Q: The target is a DUF4873 domain-containing protein from an unclassified Rhodococcus.

Target sequence: MSEPDTDHDDAAGYRGPADVVVADERATIDVQLSGRFDPLLGRHVWRGRLRRLAESLPPGTELRPGTEVTITVPGSDGPAVARITETDLWGSHMVDGISRPPYGDHPA

Starting minibinder: SRKIEILIKALEKEFDKTMRNLEYVDDMSFEMMRILKKYGGKVLTKKQKKKLLKEMDNLKDIISAFPHMSEKEFKRLARKQFNKIIKILKEAL

This is the structural model for those sequences.
């Protein structure tokens, strides 16, 4: 009998402050990110909720569905890219991940 | 109202789907938020939306704690929290 020896990504998500960049404008906001490996797609699929994004950016910043954002969480190797899909009932922006998630692979 | 009834039924369907197959647990709160947006925007008061936000965040906390509890305990806590969400919506009928 053998254990699975696949590298399990125990980080199922991230909740907390993150730096979000949209059209060269930066904000530090609370995010709720989560995801999993999707065997149908053969890759990690992640989504997020960005709180108070519009209020944290200059007025007039475009935040329509399809807008790409860059998300950097504390301790990550670098930014991740996601795309705005819609707003929720409370005005937060929901995003679908494009790149690998901004969490899960840790620096030592 | 009719939209509130549809909203409740859609949320129950999503929750029950997840309880039957916990591989969907990470997506459940996002799907519930999408359902709430679709049906709840004009039929819920500001106060009701605020109460829902708090209870949705509490559900996310239970989901985040799932790796540290049994499936039985998780389903019990998640159901209890889901019922609080439904109660808020029923008050809007």
């Amino acid at each position: 009998m053998s254990e699975p020896d696949t590298d399990h990504d125990d980080a199922a998500g991230y909740r907390g402050p993150a730096d979000v960049v949209v059209a060269d404008e930066r904000a530090t906001i609370d995010v709720q990110l989560s995801g999993r490996f999707d065997p149908l797609l053969g890759r990690h699929v992640w989504r997020g909720r960005l709180r108070r994004l519009a209020e944290s950016l200059p007025p007039g910043t475009e935040l329509r569905p399809g807008t790409e954002v860059t998300i950097t969480v504390p301790g990550s190797d670098g930014p991740a890219v996601a795309r705005i899909t819609e707003t929720d009932l409370w005005g937060s922006h929901m995003v679908d991940g494009i790149s690998r998630p901004p969490y899960g692979d840790h620096p030592a | 109202s009719r939209k509130i009834e549809i909203l409740i039924k859609a949320l129950e369907k999503e929750f029950d789907k997840t309880m039957r197959n916990l591989e969907y647990v990470d997506d459940m709160s996002f799907e519930m938020m999408r359902i709430l947006k679709k049906y709840g925007g004009k039929v819920l008061t500001k106060k009701q939306k605020k109460k829902l936000l708090k209870e949705m965040d509490n559900l996310k906390d239970i989901i985040s704690a799932f790796p540290h509890m049994s499936e039985k305990e998780f389903k019990r806590l998640a159901r209890k929290q889901f019922n609080k969400i439904i109660k808020i919506l029923k008050e809007a009928l």

A: All structures and binding effects here are predictions from modelled interfaces, not measurements.

Q: What does Ser64→Leu do in the binder's third helix?

A: The calculation strongly favors it, making this mutant the best design so far. Serine only grazes the target's Arg15, whereas leucine rests against target Ala12 and Gly13, probably covering surface that a small polar side chain leaves open. The binder's Asp26 also gains contact with target Gly35 and Arg36, including a salt bridge to the arginine.

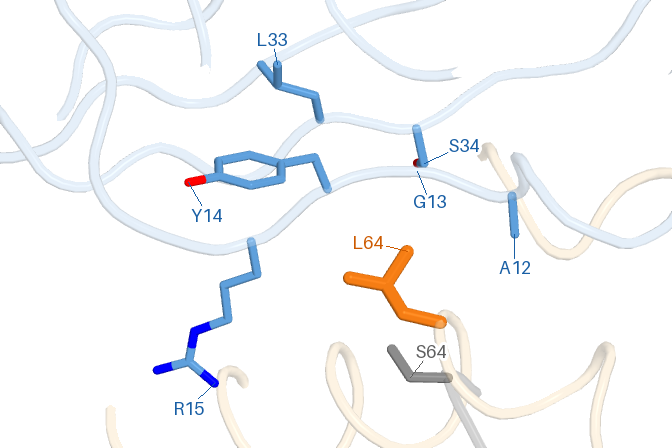
Ser64→Leu near target Ala12, Gly13 and Arg15, with the old side chain gray, the new one orange and target residues blue. Dashes in these pictures mark polar contacts in a single prediction; some don't hold up in repeat predictions, and the text doesn't count them.

Q: With Leu64 kept, how does Asp26→Gln in the second helix fare?

A: It makes little difference to the calculation, so Asp26 stays. Glutamine keeps the backbone hydrogen bond to target Ser34 and adds another bond to that residue. The salt bridges from binder positions 26 and 27 to target Arg36 disappear, as does binder Pro67's contact with target Ala12. The gain may offset the losses.

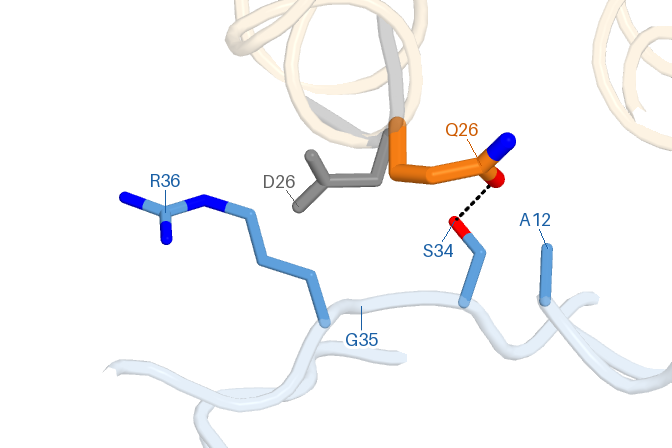
Asp26→Gln with target Ala12, Ser34, Gly35 and Arg36.

Q: And Pro67→Gly, in a binder loop?

A: That mutation is strongly disfavored. Proline lies against target Ala12, while the glycine mutant has no reliably predicted binding position. Since the previous mutant loses the Ala12 contact at no net cost, the likelier explanation is that rigid proline holds the loop in a shape that flexible glycine cannot maintain.

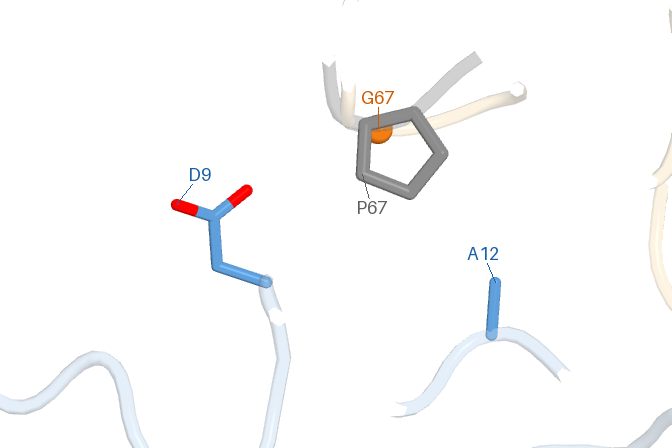
Pro67→Gly laid onto the earlier design's pose, near target Asp9 and Ala12.

Q: What about Lys37→Asn in the second helix?

A: The calculation strongly disfavors it. Lysine hydrogen-bonds to the backbone and side chain of target Thr87 and lies against Asp88. Asparagine loses the bond to the Thr87 side chain but adds bonds to target Glu86 and the Leu89 backbone. Elsewhere, binder Leu52 gains contact with target Trp90, and binder Asp61 loses packing against target Arg15. Extra hydrogen bonds apparently cannot replace lysine's reach and positive charge beside this acidic stretch.

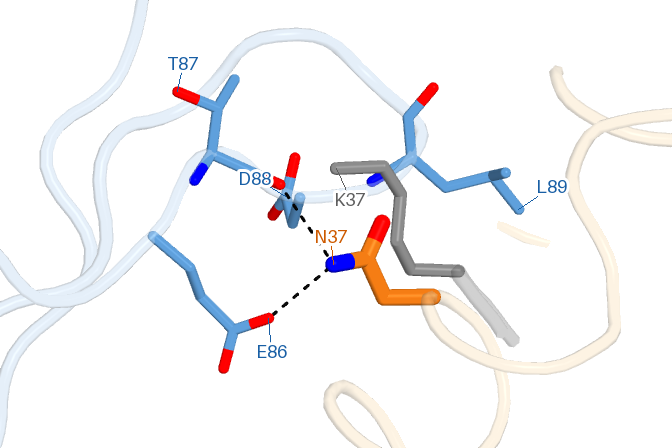
Lys37→Asn beside target Glu86, Thr87, Asp88 and Leu89.

Q: How does the neighboring mutation Leu36→His come out?

A: It is heavily disfavored. Leucine only brushes target Leu89 and Trp90, yet with histidine the model cannot place the binder with confidence. So slight a contact does not explain the result, though a polar ring might disturb the binder's own packing.

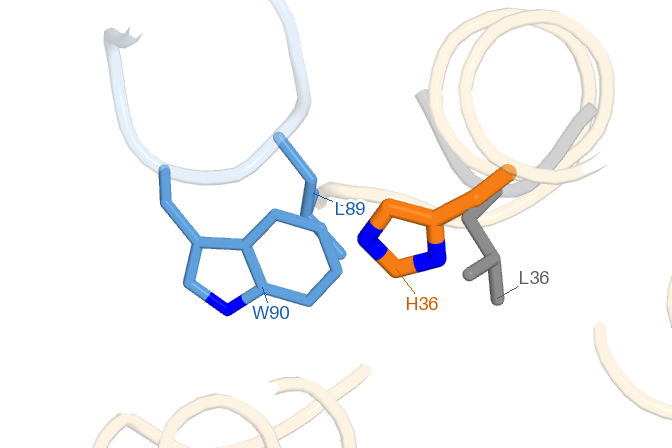
Leu36→His superimposed on the earlier design's pose, with target Leu89 and Trp90.

Q: What happens with Glu31→Asp, also in the second helix?

A: The calculation disfavors it by a wide margin. Glutamate forms a salt bridge with target Arg47, and the aspartate mutant yields no dependable complex. The charge is the same but the side chain is one carbon shorter, which suggests that reach matters here.

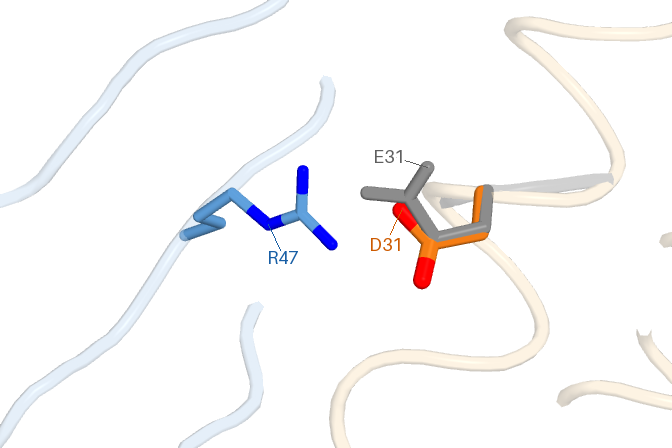
Glu31→Asp placed on the earlier design's pose, beside target Arg47.

Q: Back at binder position 37, what does Lys37→His do?

A: It is strongly disfavored. Histidine keeps the bond to the target's Thr87 backbone and the contact with Asp88, but loses the bond to the Thr87 side chain. Binder Asp27 also loses its salt bridge to target Arg36. Like asparagine, histidine is shorter than lysine and lacks a dependable positive charge, so both may suffer for the same reason.

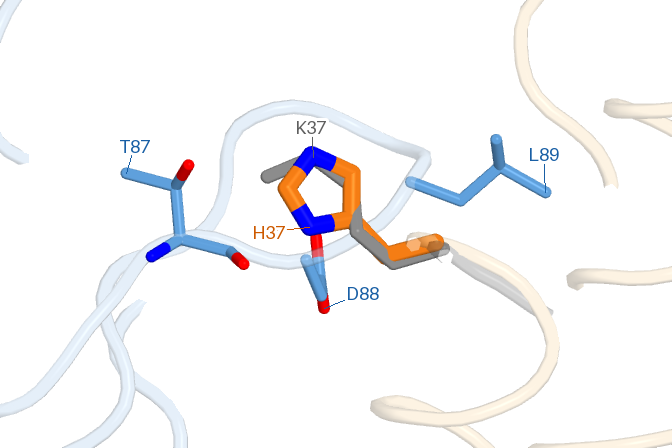
Lys37→His next to target Thr87, Asp88 and Leu89.

Q: How about Leu53→Glu in the third helix?

A: This mutant is favored by the calculation and becomes the best design so far. Leucine simply leans on target Trp90. Glutamate preserves that contact and adds salt bridges to target Arg49 and Arg51. Its carbon stem seems to serve the tryptophan while its charged tip complements the arginines.

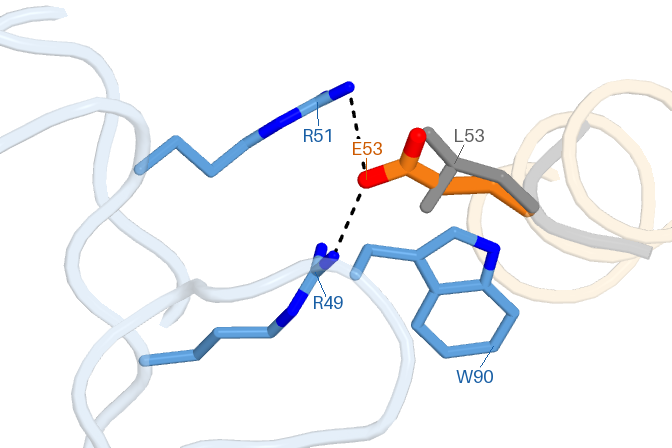
Leu53→Glu among target Arg49, Arg51 and Trp90.

Q: Carrying Leu53→Glu/Ser64→Leu forward, what comes of Asp26→Lys?

A: The calculation strongly disfavors it. Aspartate lies along target Ser34, Gly35 and Arg36 and pairs with the arginine's charge; with lysine, the binding arrangement becomes uncertain. Because neutral glutamine is tolerated, repulsion from Arg36 is a more plausible cause than the missing salt bridge alone.

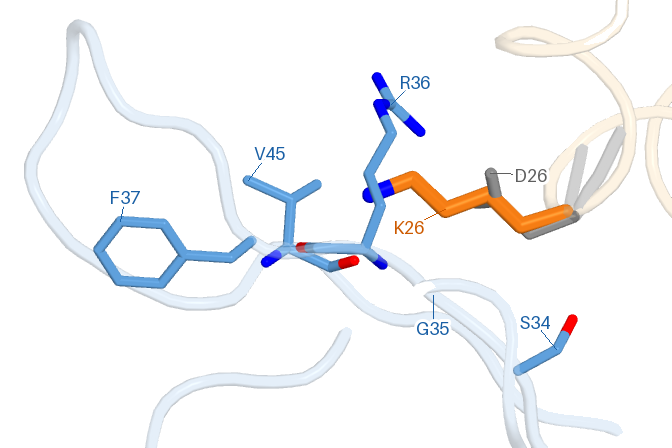
Asp26→Lys overlaid on the earlier design's pose, near target Ser34, Gly35 and Arg36.

Q: What is the result of Phe30→Trp in the second helix?

A: It is neither favored nor disfavored, and Phe30 remains. Phenylalanine covers target Arg47, Gly48 and Met94. Tryptophan does too, while also reaching Arg49 and hydrogen-bonding to Ser34. Among other shifts, binder Met33 gains contact with target Asp88 and Trp90, but binder Asp26 loses its hold on target Arg36, so the changes may cancel.

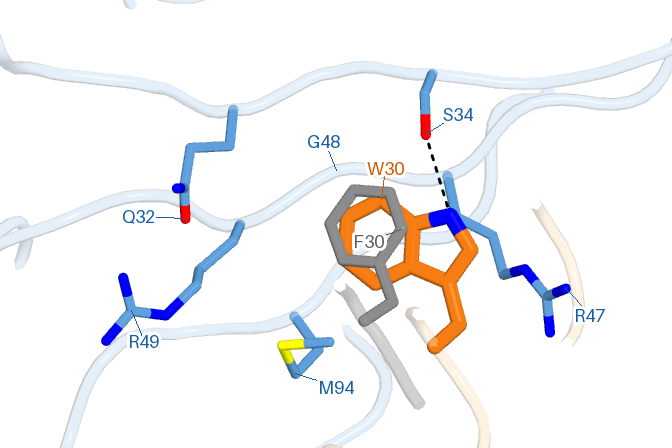
Phe30→Trp with target Ser34, Arg47, Gly48, Arg49 and Met94.

Q: And Phe30→Asp at the same position?

A: That is sharply disfavored, and no trustworthy bound structure emerges. Although target Arg47 and Arg49 are nearby, a small acid evidently cannot substitute for a broad ring over Gly48 and Met94. Together with the tryptophan result, this suggests that the site needs a large packing surface.

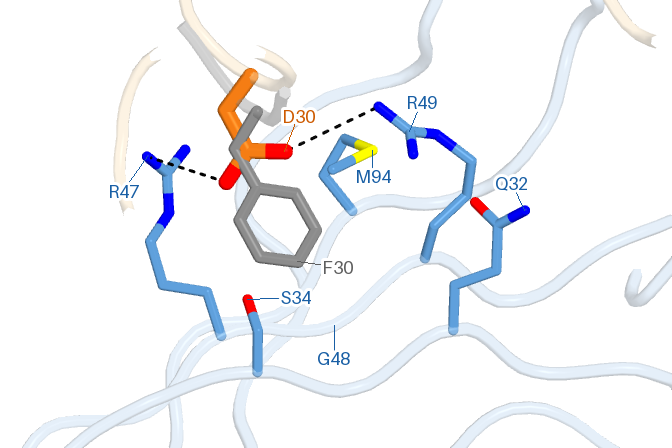
Phe30→Asp amid target Arg47, Gly48, Arg49 and Met94.

Q: How does Asp57→Met in the third helix compare?

A: It is strongly disfavored by the calculation. Aspartate forms salt bridges with target Arg15, Arg49 and Arg51, a hydrogen bond with Gln32 and a backbone hydrogen bond with Arg15. The methionine mutant cannot be positioned reliably, presumably because an uncharged side chain leaves that arginine cluster without its central partner.

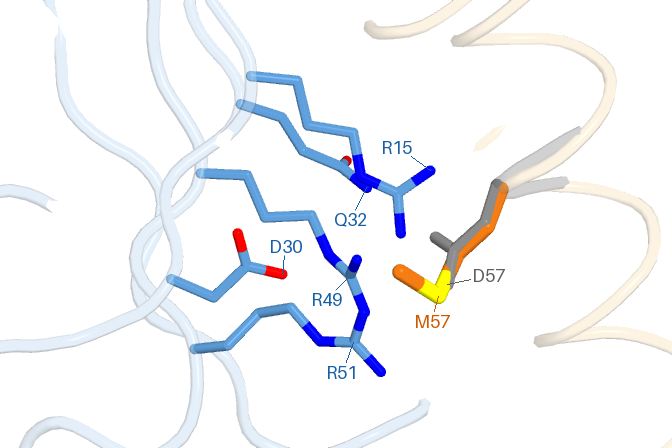
Asp57→Met laid onto the earlier design's pose, with target Arg15, Gln32, Arg49 and Arg51.

Q: What does the calculation make of Leu64→Phe?

A: It strongly disfavors the mutation. In the best design so far, leucine touches target Gly13, Tyr14 and Arg15; phenylalanine loses Arg15. Binder Asp26 also loses its packing against target Ser34 and Arg36 and its salt bridge, while binder Lys60 gains a bond to target Gln32 but approaches the like-charged Arg49. The bulky ring may shift the binder, leaving leucine a better fit than either serine or phenylalanine.

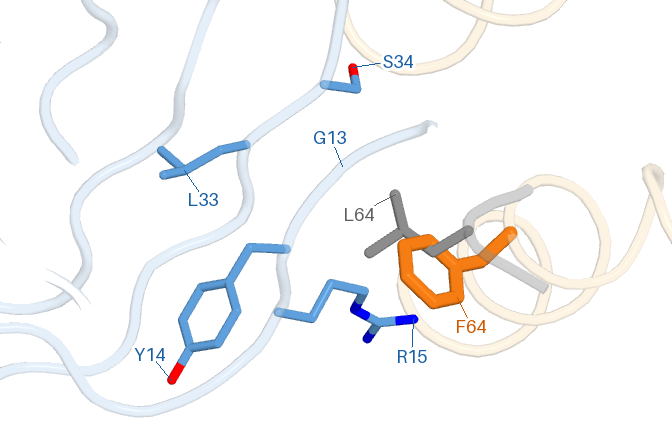
Leu64→Phe beside target Gly13, Tyr14 and Arg15.

Q: What about Met33→Ala in the second helix?

A: The prediction is essentially unchanged, so Met33 is retained. Methionine touches target Arg49 and Met94, whereas alanine makes no consistent contact with the target. Those methionine contacts therefore seem to contribute little.

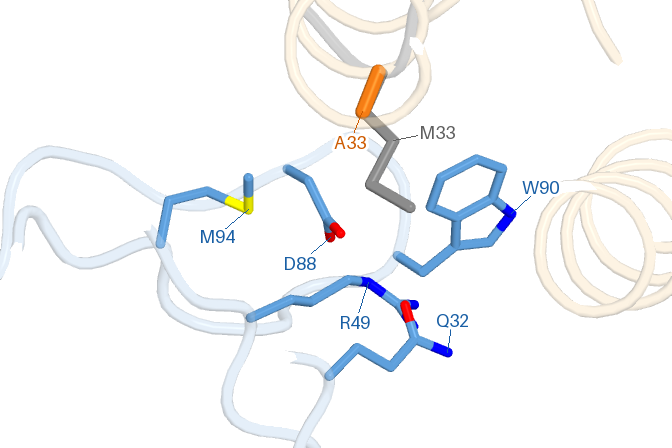
Met33→Ala near target Arg49, Trp90 and Met94.

Q: How does Asp26→Gly turn out?

A: The calculation has no clear preference, and Asp26 stays. Glycine keeps the backbone hydrogen bond to target Ser34 but gives up aspartate's packing and its salt bridge to Arg36. Binder Tyr24 also loses contact with that arginine, while binder Phe30 gains contact with Ser34. Position 26 appears to tolerate neutral residues, though not a positive one.

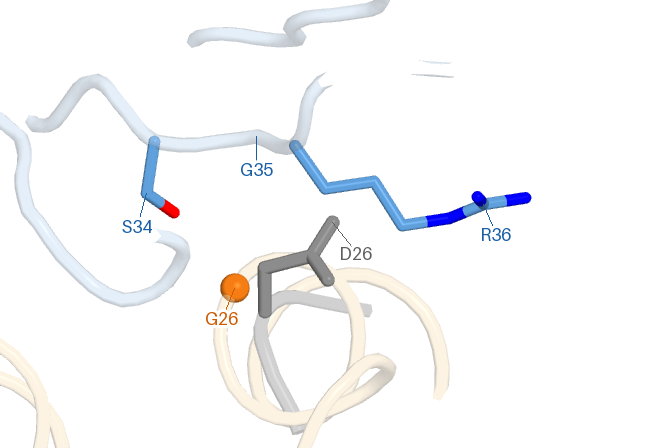
Asp26→Gly alongside target Ser34, Gly35 and Arg36.

Q: And Glu53→Arg in the third helix?

A: It is disfavored by a large margin. Arginine still lies against target Trp90, but the salt bridges to Arg49 and Arg51 vanish, and binder Tyr24, Asp26 and Asp57 lose some of their contacts. Placing a positive charge beside those arginines probably turns attraction into repulsion, consistent with glutamate's advantage over leucine.

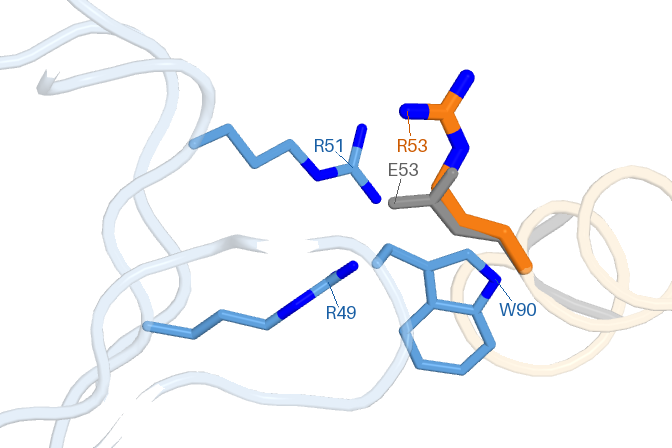
Glu53→Arg with target Arg49, Arg51 and Trp90.

Q: What happens with Lys60→Phe, in the same helix?

A: The calculation favors it, and this mutant is now the best design so far. Lysine touches target Gln32 and hydrogen-bonds to Ser34, whereas phenylalanine spreads across Arg15, Gln32, Leu33 and Ser34. Binder Phe30 gains contact with Ser34 too, although binder Asp26 and Asp57 lose their backbone hydrogen bonds to the target. Broader packing and less positive charge near the target's arginines plausibly outweigh those losses.

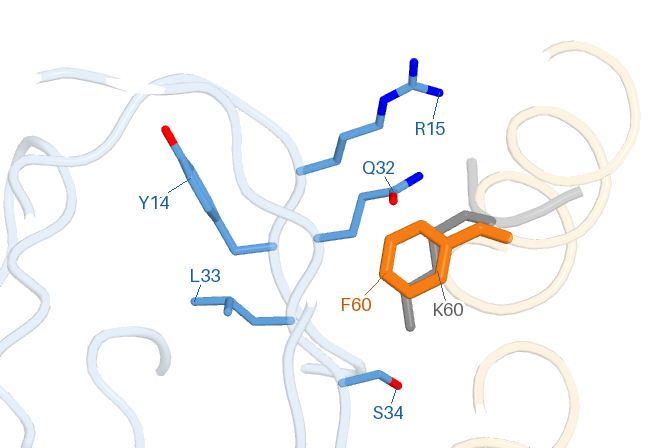
Lys60→Phe near target Arg15, Gln32, Leu33 and Ser34.

Q: With Phe60 included, what does Leu52→Ile in the third helix do?

A: It comes out about level, so Leu52 is kept. Both side chains rest against target Trp90, suggesting that this hydrophobic contact is insensitive to where the side chain branches.

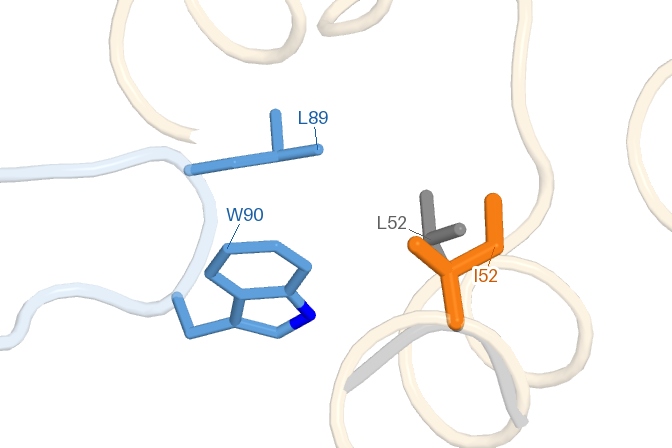
Leu52→Ile beside target Leu89 and Trp90.

Q: How does Arg34→Lys in the second helix fare?

A: It is neither favored nor disfavored by the calculation, and Arg34 stays. Either residue touches target Glu86. Lysine also comes near the like-charged target Arg47, while binder Asp27 gains a backbone hydrogen bond to that arginine. Either long, positive side chain appears adequate.

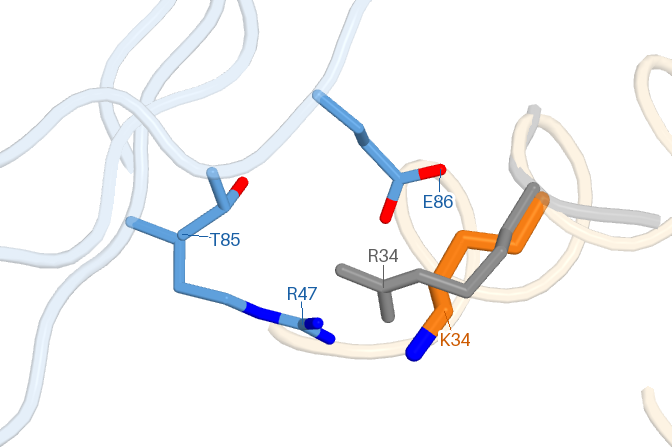
Arg34→Lys with target Arg47, Thr85 and Glu86.

Q: Which design is best overall?

A: The one carrying Leu53→Glu/Lys60→Phe/Ser64→Leu. The calculation strongly favors it over the starting design, and its interface is predicted with confidence.

Its sequence: SRKIEILIKALEKEFDKTMRNLEYVDDMSFEMMRILKKYGGKVLTKKQKKKLEKEMDNLFDIILAFPHMSEKEFKRLARKQFNKIIKILKEAL

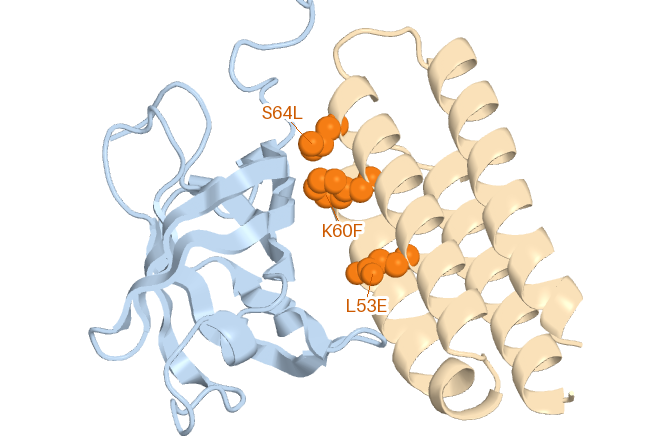
The whole final complex, with the target pale blue, the binder pale orange and the side chains of Leu53→Glu/Lys60→Phe/Ser64→Leu as orange spheres.

Q: What does this target want from a binder?

A: The predictions favor two helices that bring both acids and hydrophobic side chains to the target's arginine-rich strands. Binder Glu53 and Asp57 pair with target Arg49 and Arg51, Asp57 and Asp61 with target Arg15, and Asp27 and Glu31 with target Arg47, where position 31 seems to need glutamate's length. Near target Thr87 and Asp88, the preference switches to the binder's long, positive Lys37.

For packing, they favor an aromatic ring at binder position 30 over target Gly48 and Met94, phenylalanine at 60 across target Gln32 to Ser34, and leucine at 64 near target Gly13. Binder Leu36 and Pro67 are best kept despite their modest contacts, while positions 26, 33, 34 and 52 allow some variation.

The predictions argue against positive charge at binder positions 26 and 53, removing the acid at 57, shortening 31 or 37, replacing the ring at 30 with a small acid, and putting something as small as serine or as bulky as phenylalanine at 64.